Side-chain swaps in a nanobody against a Roseburia glycosyltransferase

A protein surface that mixes charged groups, greasy side chains and exposed backbone poses a matching problem: a binder has to cover the nonpolar parts while replacing the water it strips from the polar ones. The surface here belonged to a glycosyltransferase family 2 protein from Roseburia, possibly a single domain of it, and the binder was a 116-residue nanobody. All structures and outcomes were computed, and none was measured.

Target: MSEKVSVIVSVHNVAPFVAKCIESIGNQEYQNLEIILIDDGSTDNSGEICDVFAKKDNRIRVIHKRNAGVSAARNTGIEACTRDDICFVDGDDYVIPDYVRKLFLLQ

Starting binder: EVQLVESGGGLVQAGGSLGLSCSASGLVSSILLTGWYRQAPGKQREFVARIVRSGRTVYADTVKGRFTISRDNAKNTVYLQMNSLKPEDTAVYYCSSIADSGRTYWGQGTLVTVSS

Predicted starting complex, target first:
Amino acid sequence: MSEKVSVIVSVHNVAPFVAKCIESIGNQEYQNLEIILIDDGSTDNSGEICDVFAKKDNRIRVIHKRNAGVSAARNTGIEACTRDDICFVDGDDYVIPDYVRKLFLLQ
Amino acid sequence: EVQLVESGGGLVQAGGSLGLSCSASGLVSSILLTGWYRQAPGKQREFVARIVRSGRTVYADTVKGRFTISRDNAKNTVYLQMNSLKPEDTAVYYCSSIADSGRTYWGQGTLVTVSS
């Protein structure tokens, strides 16, 4: 029985980085993911980039909201998530292919 | 910073009920969710239930319908009501909270033993 993991990504004005971030999460070795992208009122193309990825991968959901900072963005993700385990990734960062497996399944 | 203290563990017979409490102190306004995990001897820690700020709840399938998580904001306390207890519910139960910094806090655990 596979464990289900929610990955919450906070996104605000990170257009140069966000595609790599989303790809690194989508390409995880552990595939049973709910991916929630919180577009925290971006004024660059970050939000549109998130929407493009959501069309390609049905595990991805985008929530667009007014800018209120990373704490509020994380709370929005937590309120939306449905899975047993939760982790956060910042939209200007990326993760290695076994990140989720190491974080939850090696414990 | 947040501190969590569990209470209410003990010995109970199969089919019985037990209520656990998790009291939070410190920067409690930073808490985004609080949940319960359990760990039986020789097993991995497993998710039991959580409650988020809005009051939405999530339960593990193994406890759904038997356990209820609730919160009293005036007391900064989260409760886990455990009904129809089975010997396989025997474990150390841990309270855990996630703060708006992304940091996770854990209590020290409280032992629940369900005898047949």
């Amino acid at each position: 029985m596979s464990e289900k993991v929610s990955v919450i990504v906070s996104v605000h004005n990170v257009a140069p980085f966000v595609a790599k971030c989303i790809e690194s999460i989508g390409n995880q070795e552990y595939q049973n993911l709910e991916i929630i992208l919180i577009d925290d009122g971006s004024t660059d193309n970050s939000g549109e980039i998130c929407d493009v990825f959501a069309k390609k991968d049905n595990r991805i959901r985008v929530i667009h909201k007014r800018n209120a900072g990373v704490s509020a963005a994380r709370n929005t993700g937590i309120e939306a998530c449905t899975r047993d385990d939760i982790c956060f990734v910042d939209g200007d960062d990326y993760v290695i292919p076994d990140y989720v497996r190491k974080l939850f399944l090696l414990q | 910073e947040v501190q969590l203290v569990e209470s209410g563990g003990g010995l109970v017979q199969a089919g019985g009920s037990l209520g656990l409490s998790c009291s939070a102190s410190g920067l409690v306004s930073s808490i985004l969710l609080t949940g319960w995990y359990r760990q039986a001897p020789g097993k991995q820690r497993e998710f039991v239930a959580r409650i988020v700020r809005s009051g939405r709840t999530v339960y593990a399938d193994t406890v759904k319908g038997r356990f209820t998580i609730s919160r009293d904001n005036a007391k900064n306390t989260v409760y886990l009501q455990m009904n129809s207890l089975k010997p396989e519910d025997t474990a150390v139960y841990y309270c855990s909270s996630i703060a708006d910094s992304g940091r996770t806090y854990w209590g020290q655990g409280t032992l629940v033993t369900v005898s047949s």

Numbering ran sequentially along each chain, with no antibody scheme. Each step was made on the best design so far and compared with it.

The first step was D100K in the binder's CDR3. The starting design had no reliable modelled pose, so Asp100 had no known partners. In this binder, the swap was predicted to reduce binding, and it was dropped. The variant had no reliable pose either, leaving the cost of the charge reversal unexplained.

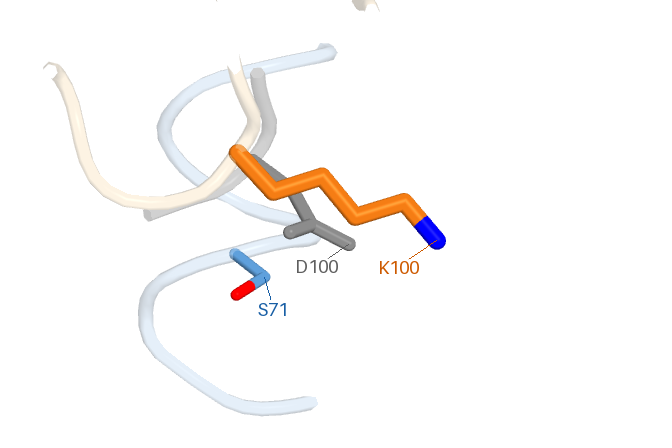
D100K near target Ser71, with the old side chain gray, the new one orange and target residues blue. Each close-up shows one of several predicted models, with close polar atoms joined by dashes; the text counts only contacts that most of the models share.

Next came I98M in CDR3, where Ile98 likewise had no assignable contacts. For predicted binding, the swap was highly beneficial, and this became the best design so far. A defined pose emerged, with Met98 against the target's strand residues Ile86 and Phe88. The flexible, unbranched side chain probably fitted this hydrophobic patch better than isoleucine.

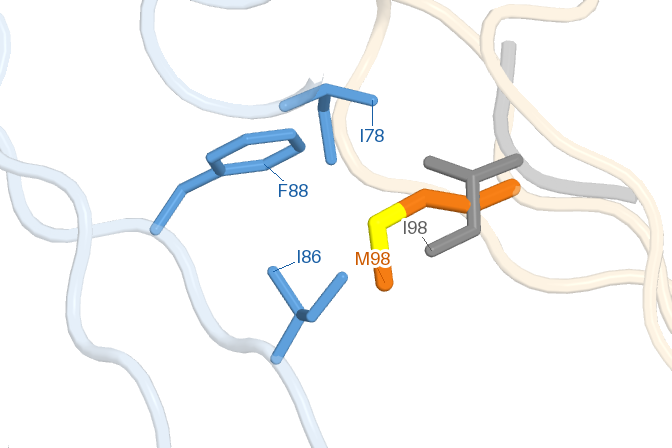
I98M with target Ile78, Ile86 and Phe88.

V58K changed a CDR2 valine that only grazed target Cys81 and Thr82. The models indicated improved binding, and the swap was kept alongside Met98. Lys58 lay along the target loop from Thr82 to Asp84, hydrogen-bonding to the Thr82 backbone and forming a salt bridge with Asp84. Length and positive charge apparently suited this loop. Elsewhere, binder Tyr37 gained a hydrogen bond to the target's Asp84 backbone, while the backbone of binder Arg53 lost one to target Glu79.

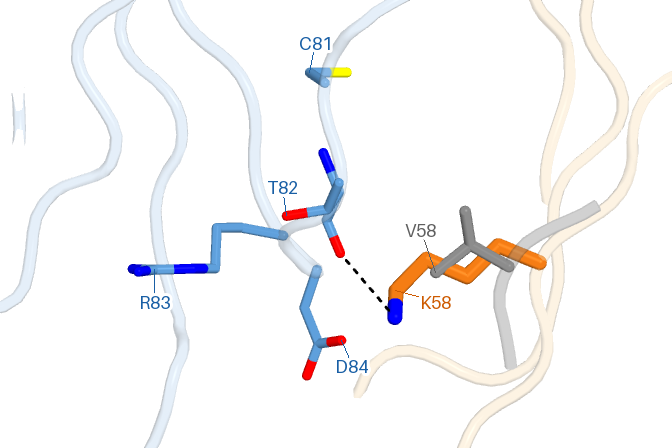
V58K beside the target loop from Cys81 to Asp84.

The following step was D100S. Asp100 now touched and hydrogen-bonded to target Ser71, and its backbone bonded to target Arg74. The swap left predicted binding about the same and was not retained. Ser100 kept the Ser71 contact and the backbone bond, but the hydrogen bond to Ser71 went, as did binder Tyr37's to target Asp84. Neither seemed essential.

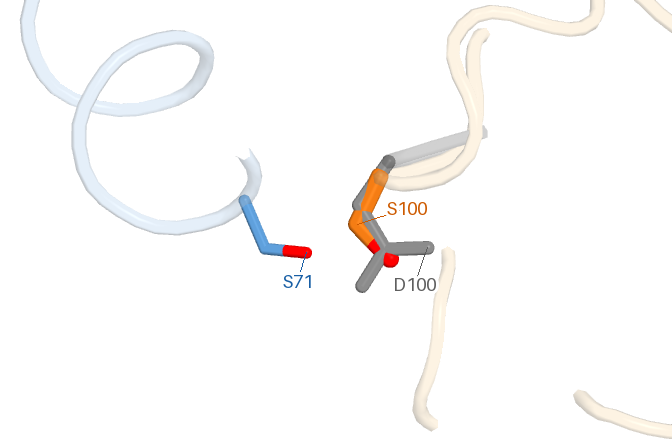
D100S beside target Ser71.

R50S shortened a CDR2 arginine that hydrogen-bonded to the backbone of target Arg83 and Asp84 and rested against Ile86. For modelled binding, this was severely detrimental, and Arg50 stayed. The variant could not be placed reliably. Serine was presumably too short to replace a guanidinium group reaching the loop's carbonyl oxygens.

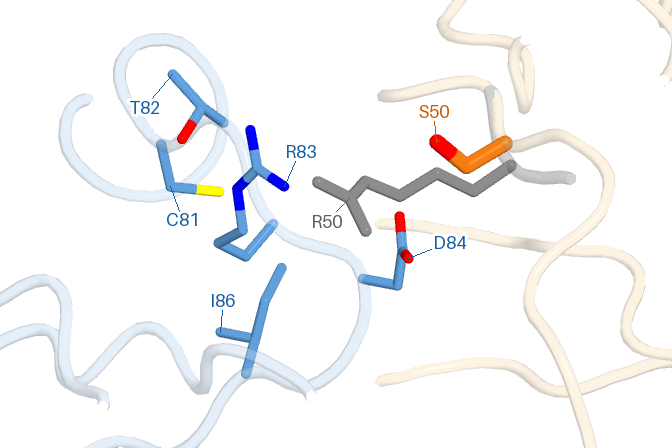
R50S with target Cys81 to Asp84 and Ile86.

One step combined R56H in CDR2 with D100Y and S101L in CDR3. Arg56 had brushed target Glu79, Asp100 had held Ser71 and Arg74, and the Ser101 backbone had bonded to Arg74. The trio was predicted to weaken binding greatly and was discarded. No dependable pose remained. Bulkier CDR3 residues may have crowded the target helix, but no single swap could be blamed.

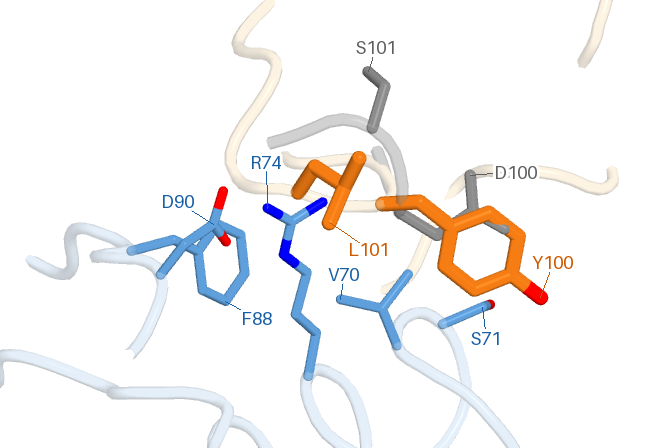
D100Y and S101L laid onto the earlier design's pose, near target Val70, Ser71, Arg74, Phe88 and Asp90.

L33M altered a CDR1 leucine resting on target Ile78. In this binder, it made little difference to predicted binding, so Leu33 stayed. Met33 reached target Ile86 as well as Ile78, while binder Tyr37 lost its hydrogen bonds to target Asp84 and Asp85. The gain and losses may have cancelled.

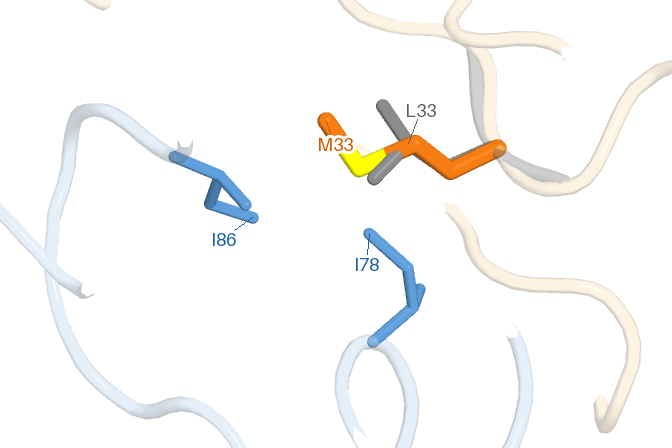
L33M with target Ile78 and Ile86.

R56K then replaced the arginine that lightly touched target Glu79. For predicted binding, the swap was neutral, and it was set aside. Lys56 hydrogen-bonded to the Glu79 backbone, and binder Tyr37 again lost its bond to target Asp84. Either long, positive side chain seemed acceptable at this helix end.

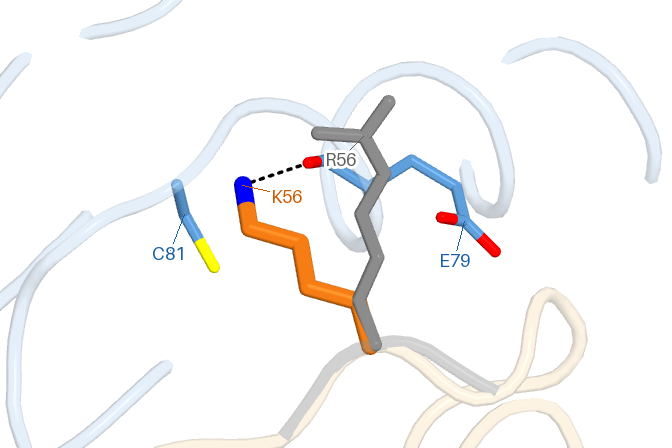
R56K with target Glu79 and Cys81.

A99S added a hydroxyl to a CDR3 alanine that just reached target Phe88. The models left binding essentially unchanged, and Ala99 stayed. Ser99 made the same marginal contact, which suggested that the hydroxyl found nothing useful to do.

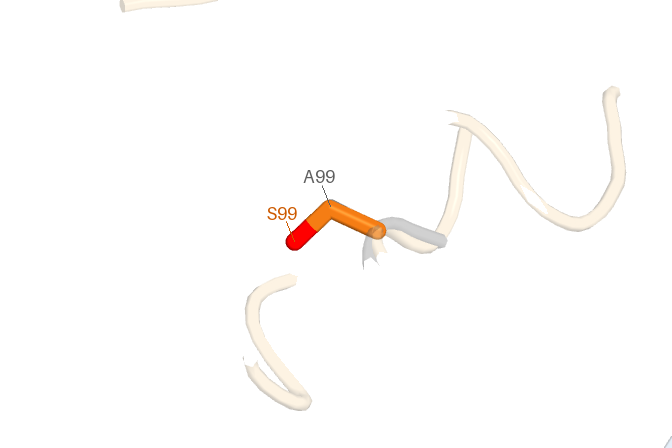
A99S, with no target residue close enough to be drawn.

R53T, in CDR2, replaced an arginine that skimmed target Asn75 and Glu79. In this binder, it sharply reduced predicted binding and was rejected. Thr53 hydrogen-bonded to Asn75 and binder Leu32 gained contact with target Phe88, while binder Tyr37 lost its bond to target Asp84. These changes did not explain so large a drop, though losing a positive charge near Glu79 may have contributed.

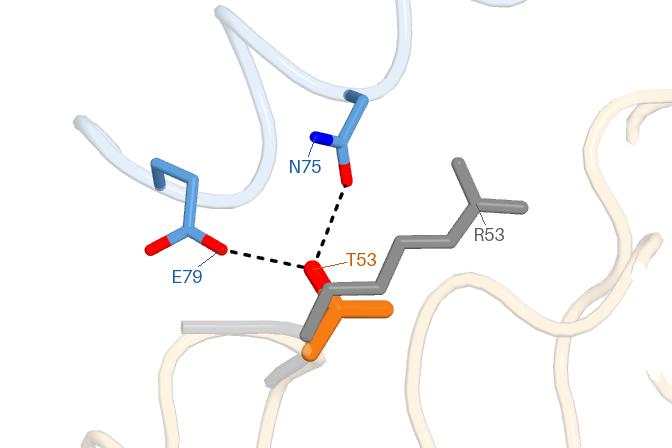
R53T with target Asn75 and Glu79.

Another step joined R56H, A99V and G102W. The old residues all made faint contacts with the target: Arg56 with Glu79, Ala99 with Phe88, and CDR3's Gly102 with Arg74 and Phe88. For computed binding, the combination was strongly detrimental, and none of it was kept. The pose became uncertain. Added CDR3 bulk was a plausible cause, although His56 could not be cleared.

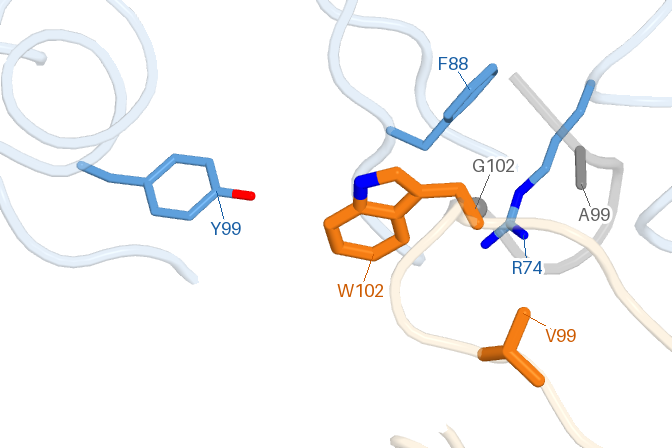
G102W and A99V near target Arg74, Phe88 and Tyr99.

G102F changed that glycine alone, at the fringe of target Arg74 and Phe88. The models pointed to much worse binding, so Gly102 stayed. Again no trustworthy pose was found. As with tryptophan, there may have been no room for a ring, or the loop may have needed glycine's backbone freedom.

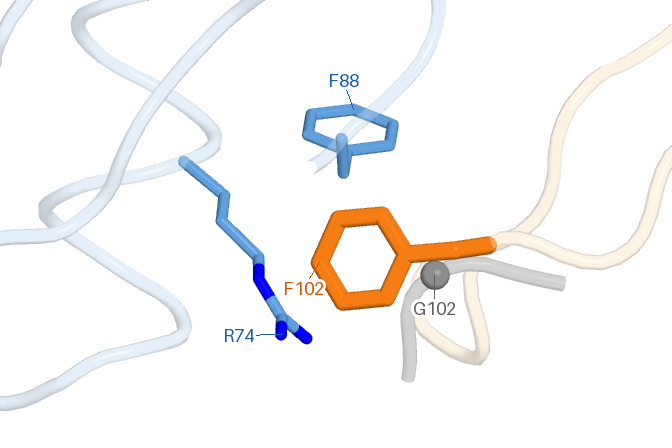
G102F near target Arg74 and Phe88.

L32V trimmed a CDR1 leucine lying against target Arg74, Asn75 and Ile78. In this binder, the swap greatly reduced predicted binding and was dropped. Val32 retained only Ile78. Binder Gln44 gained contact with target Gln107, but binder Val52 left target Glu79, and binder Tyr37 and Lys58 lost their hydrogen bonds to the target loop's backbone. Leucine's extra reach probably helped seat the whole binder on the helix.

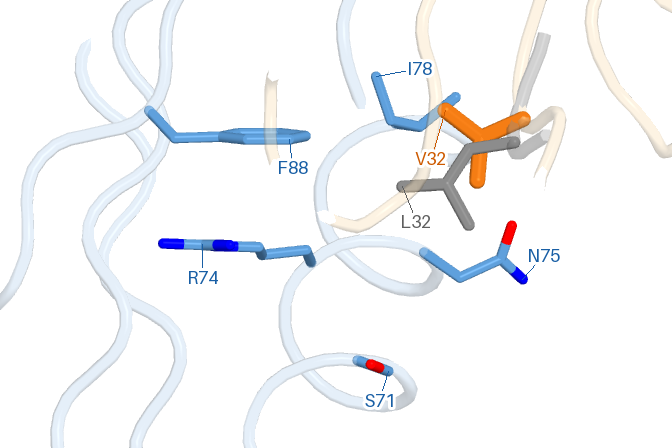
L32V with target Ser71, Arg74, Asn75, Ile78 and Phe88.

S101G removed the side chain of a residue whose backbone bonded to target Arg74. For predicted binding, it was very detrimental, and Ser101 stayed. The variant had no settled pose. Glycine can make the same backbone bond, so extra loop flexibility was a possible cause.

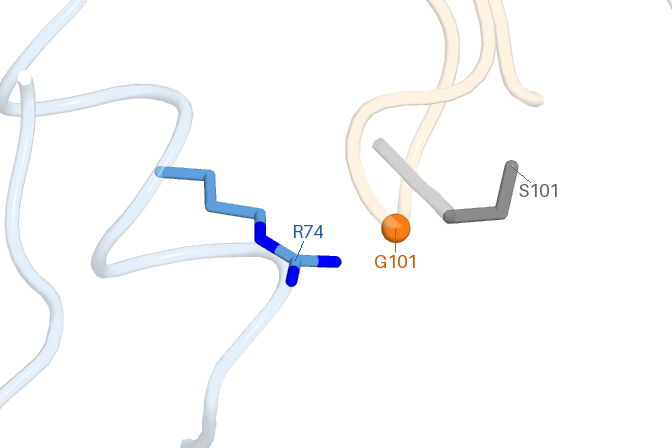
S101G laid onto the earlier design's pose, beside target Arg74.

S101R put a long, charged side chain on that same Arg74-bonded position. The models gave far weaker binding, and the swap was discarded. The pose was again unresolved. Crowding or repulsion from target Arg74 may have been responsible, which together with the glycine result suggested a need for a modest side chain.

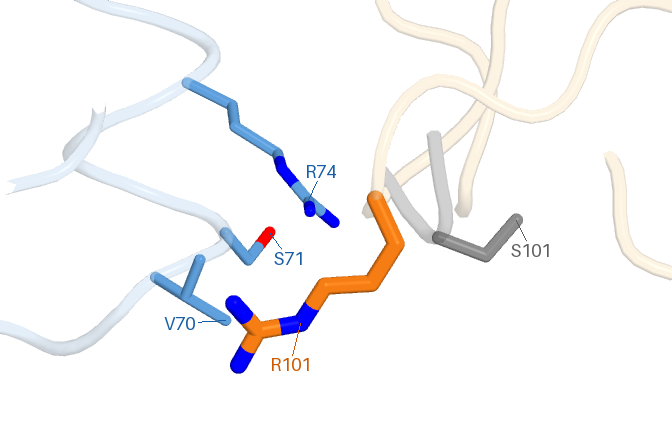
S101R laid onto the earlier design's pose, near target Val70, Ser71 and Arg74.

A further step combined T34I, D100S and S101N. Thr34 in CDR1 had no consistent target contact, Asp100 held target Ser71 and Arg74, and the Ser101 backbone bonded to Arg74. In this binder, the set boosted predicted binding, and all three swaps were kept. Ile34 still made no regular contact, Ser100 touched Ser71, and both Ser100 and Asn101 kept their backbone bonds to Arg74. The backbone of binder Arg53 regained its bond to target Glu79. Subtle loop repositioning may have helped, but credit could not be divided: D100S alone had been neutral, and the others were never tried singly.

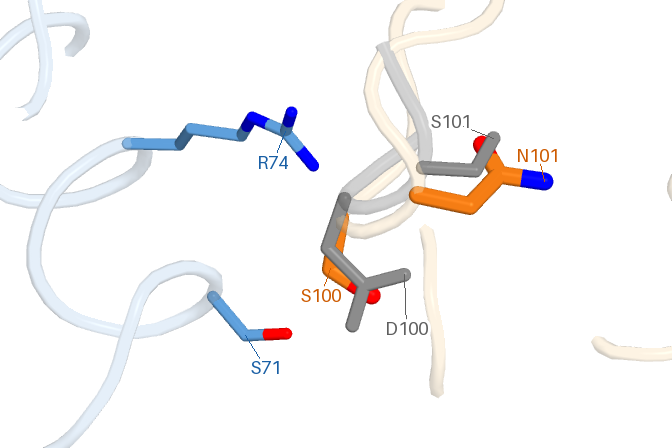
D100S and S101N with target Ser71 and Arg74.

That design was the best overall, carrying T34I, V58K, I98M, D100S and S101N. It had a confidently modelled interface and far better predicted binding than the start.

Final binder: EVQLVESGGGLVQAGGSLGLSCSASGLVSSILLIGWYRQAPGKQREFVARIVRSGRTKYADTVKGRFTISRDNAKNTVYLQMNSLKPEDTAVYYCSSMASNGRTYWGQGTLVTVSS

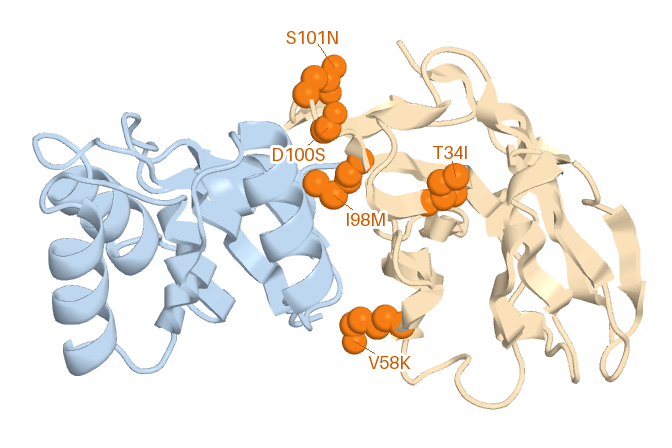
The final complex, with the target pale blue, the binder pale orange and side chains that differ from the start as orange spheres.

The predictions favored a hydrophobic centre, with binder Met98 on target Ile86 and Phe88, Leu32 along the Arg74 to Ile78 stretch of helix, and leucine or methionine at 33 on Ile78. Beside it, they favored long, positive side chains: binder Arg50 for the backbone of target Arg83 and Asp84, Lys58 for the Asp84 carboxylate, and Arg53 and either arginine or lysine at 56 near Glu79. Binder Val52 and Ser54 also met Glu79, and framework residues Tyr37, Gln44, Arg45 and Phe47 met target Asp85, Leu105, Gln107 and Asp84 respectively, though none of these was varied.

In CDR3, the predictions favored compact polar residues at 100 and 101, with their backbones bonded to target Arg74, and glycine at 102. They argued against shortening binder Leu32, Arg50 or Arg53, against glycine at 101, and against long positive or aromatic side chains where these were tried from 100 to 102.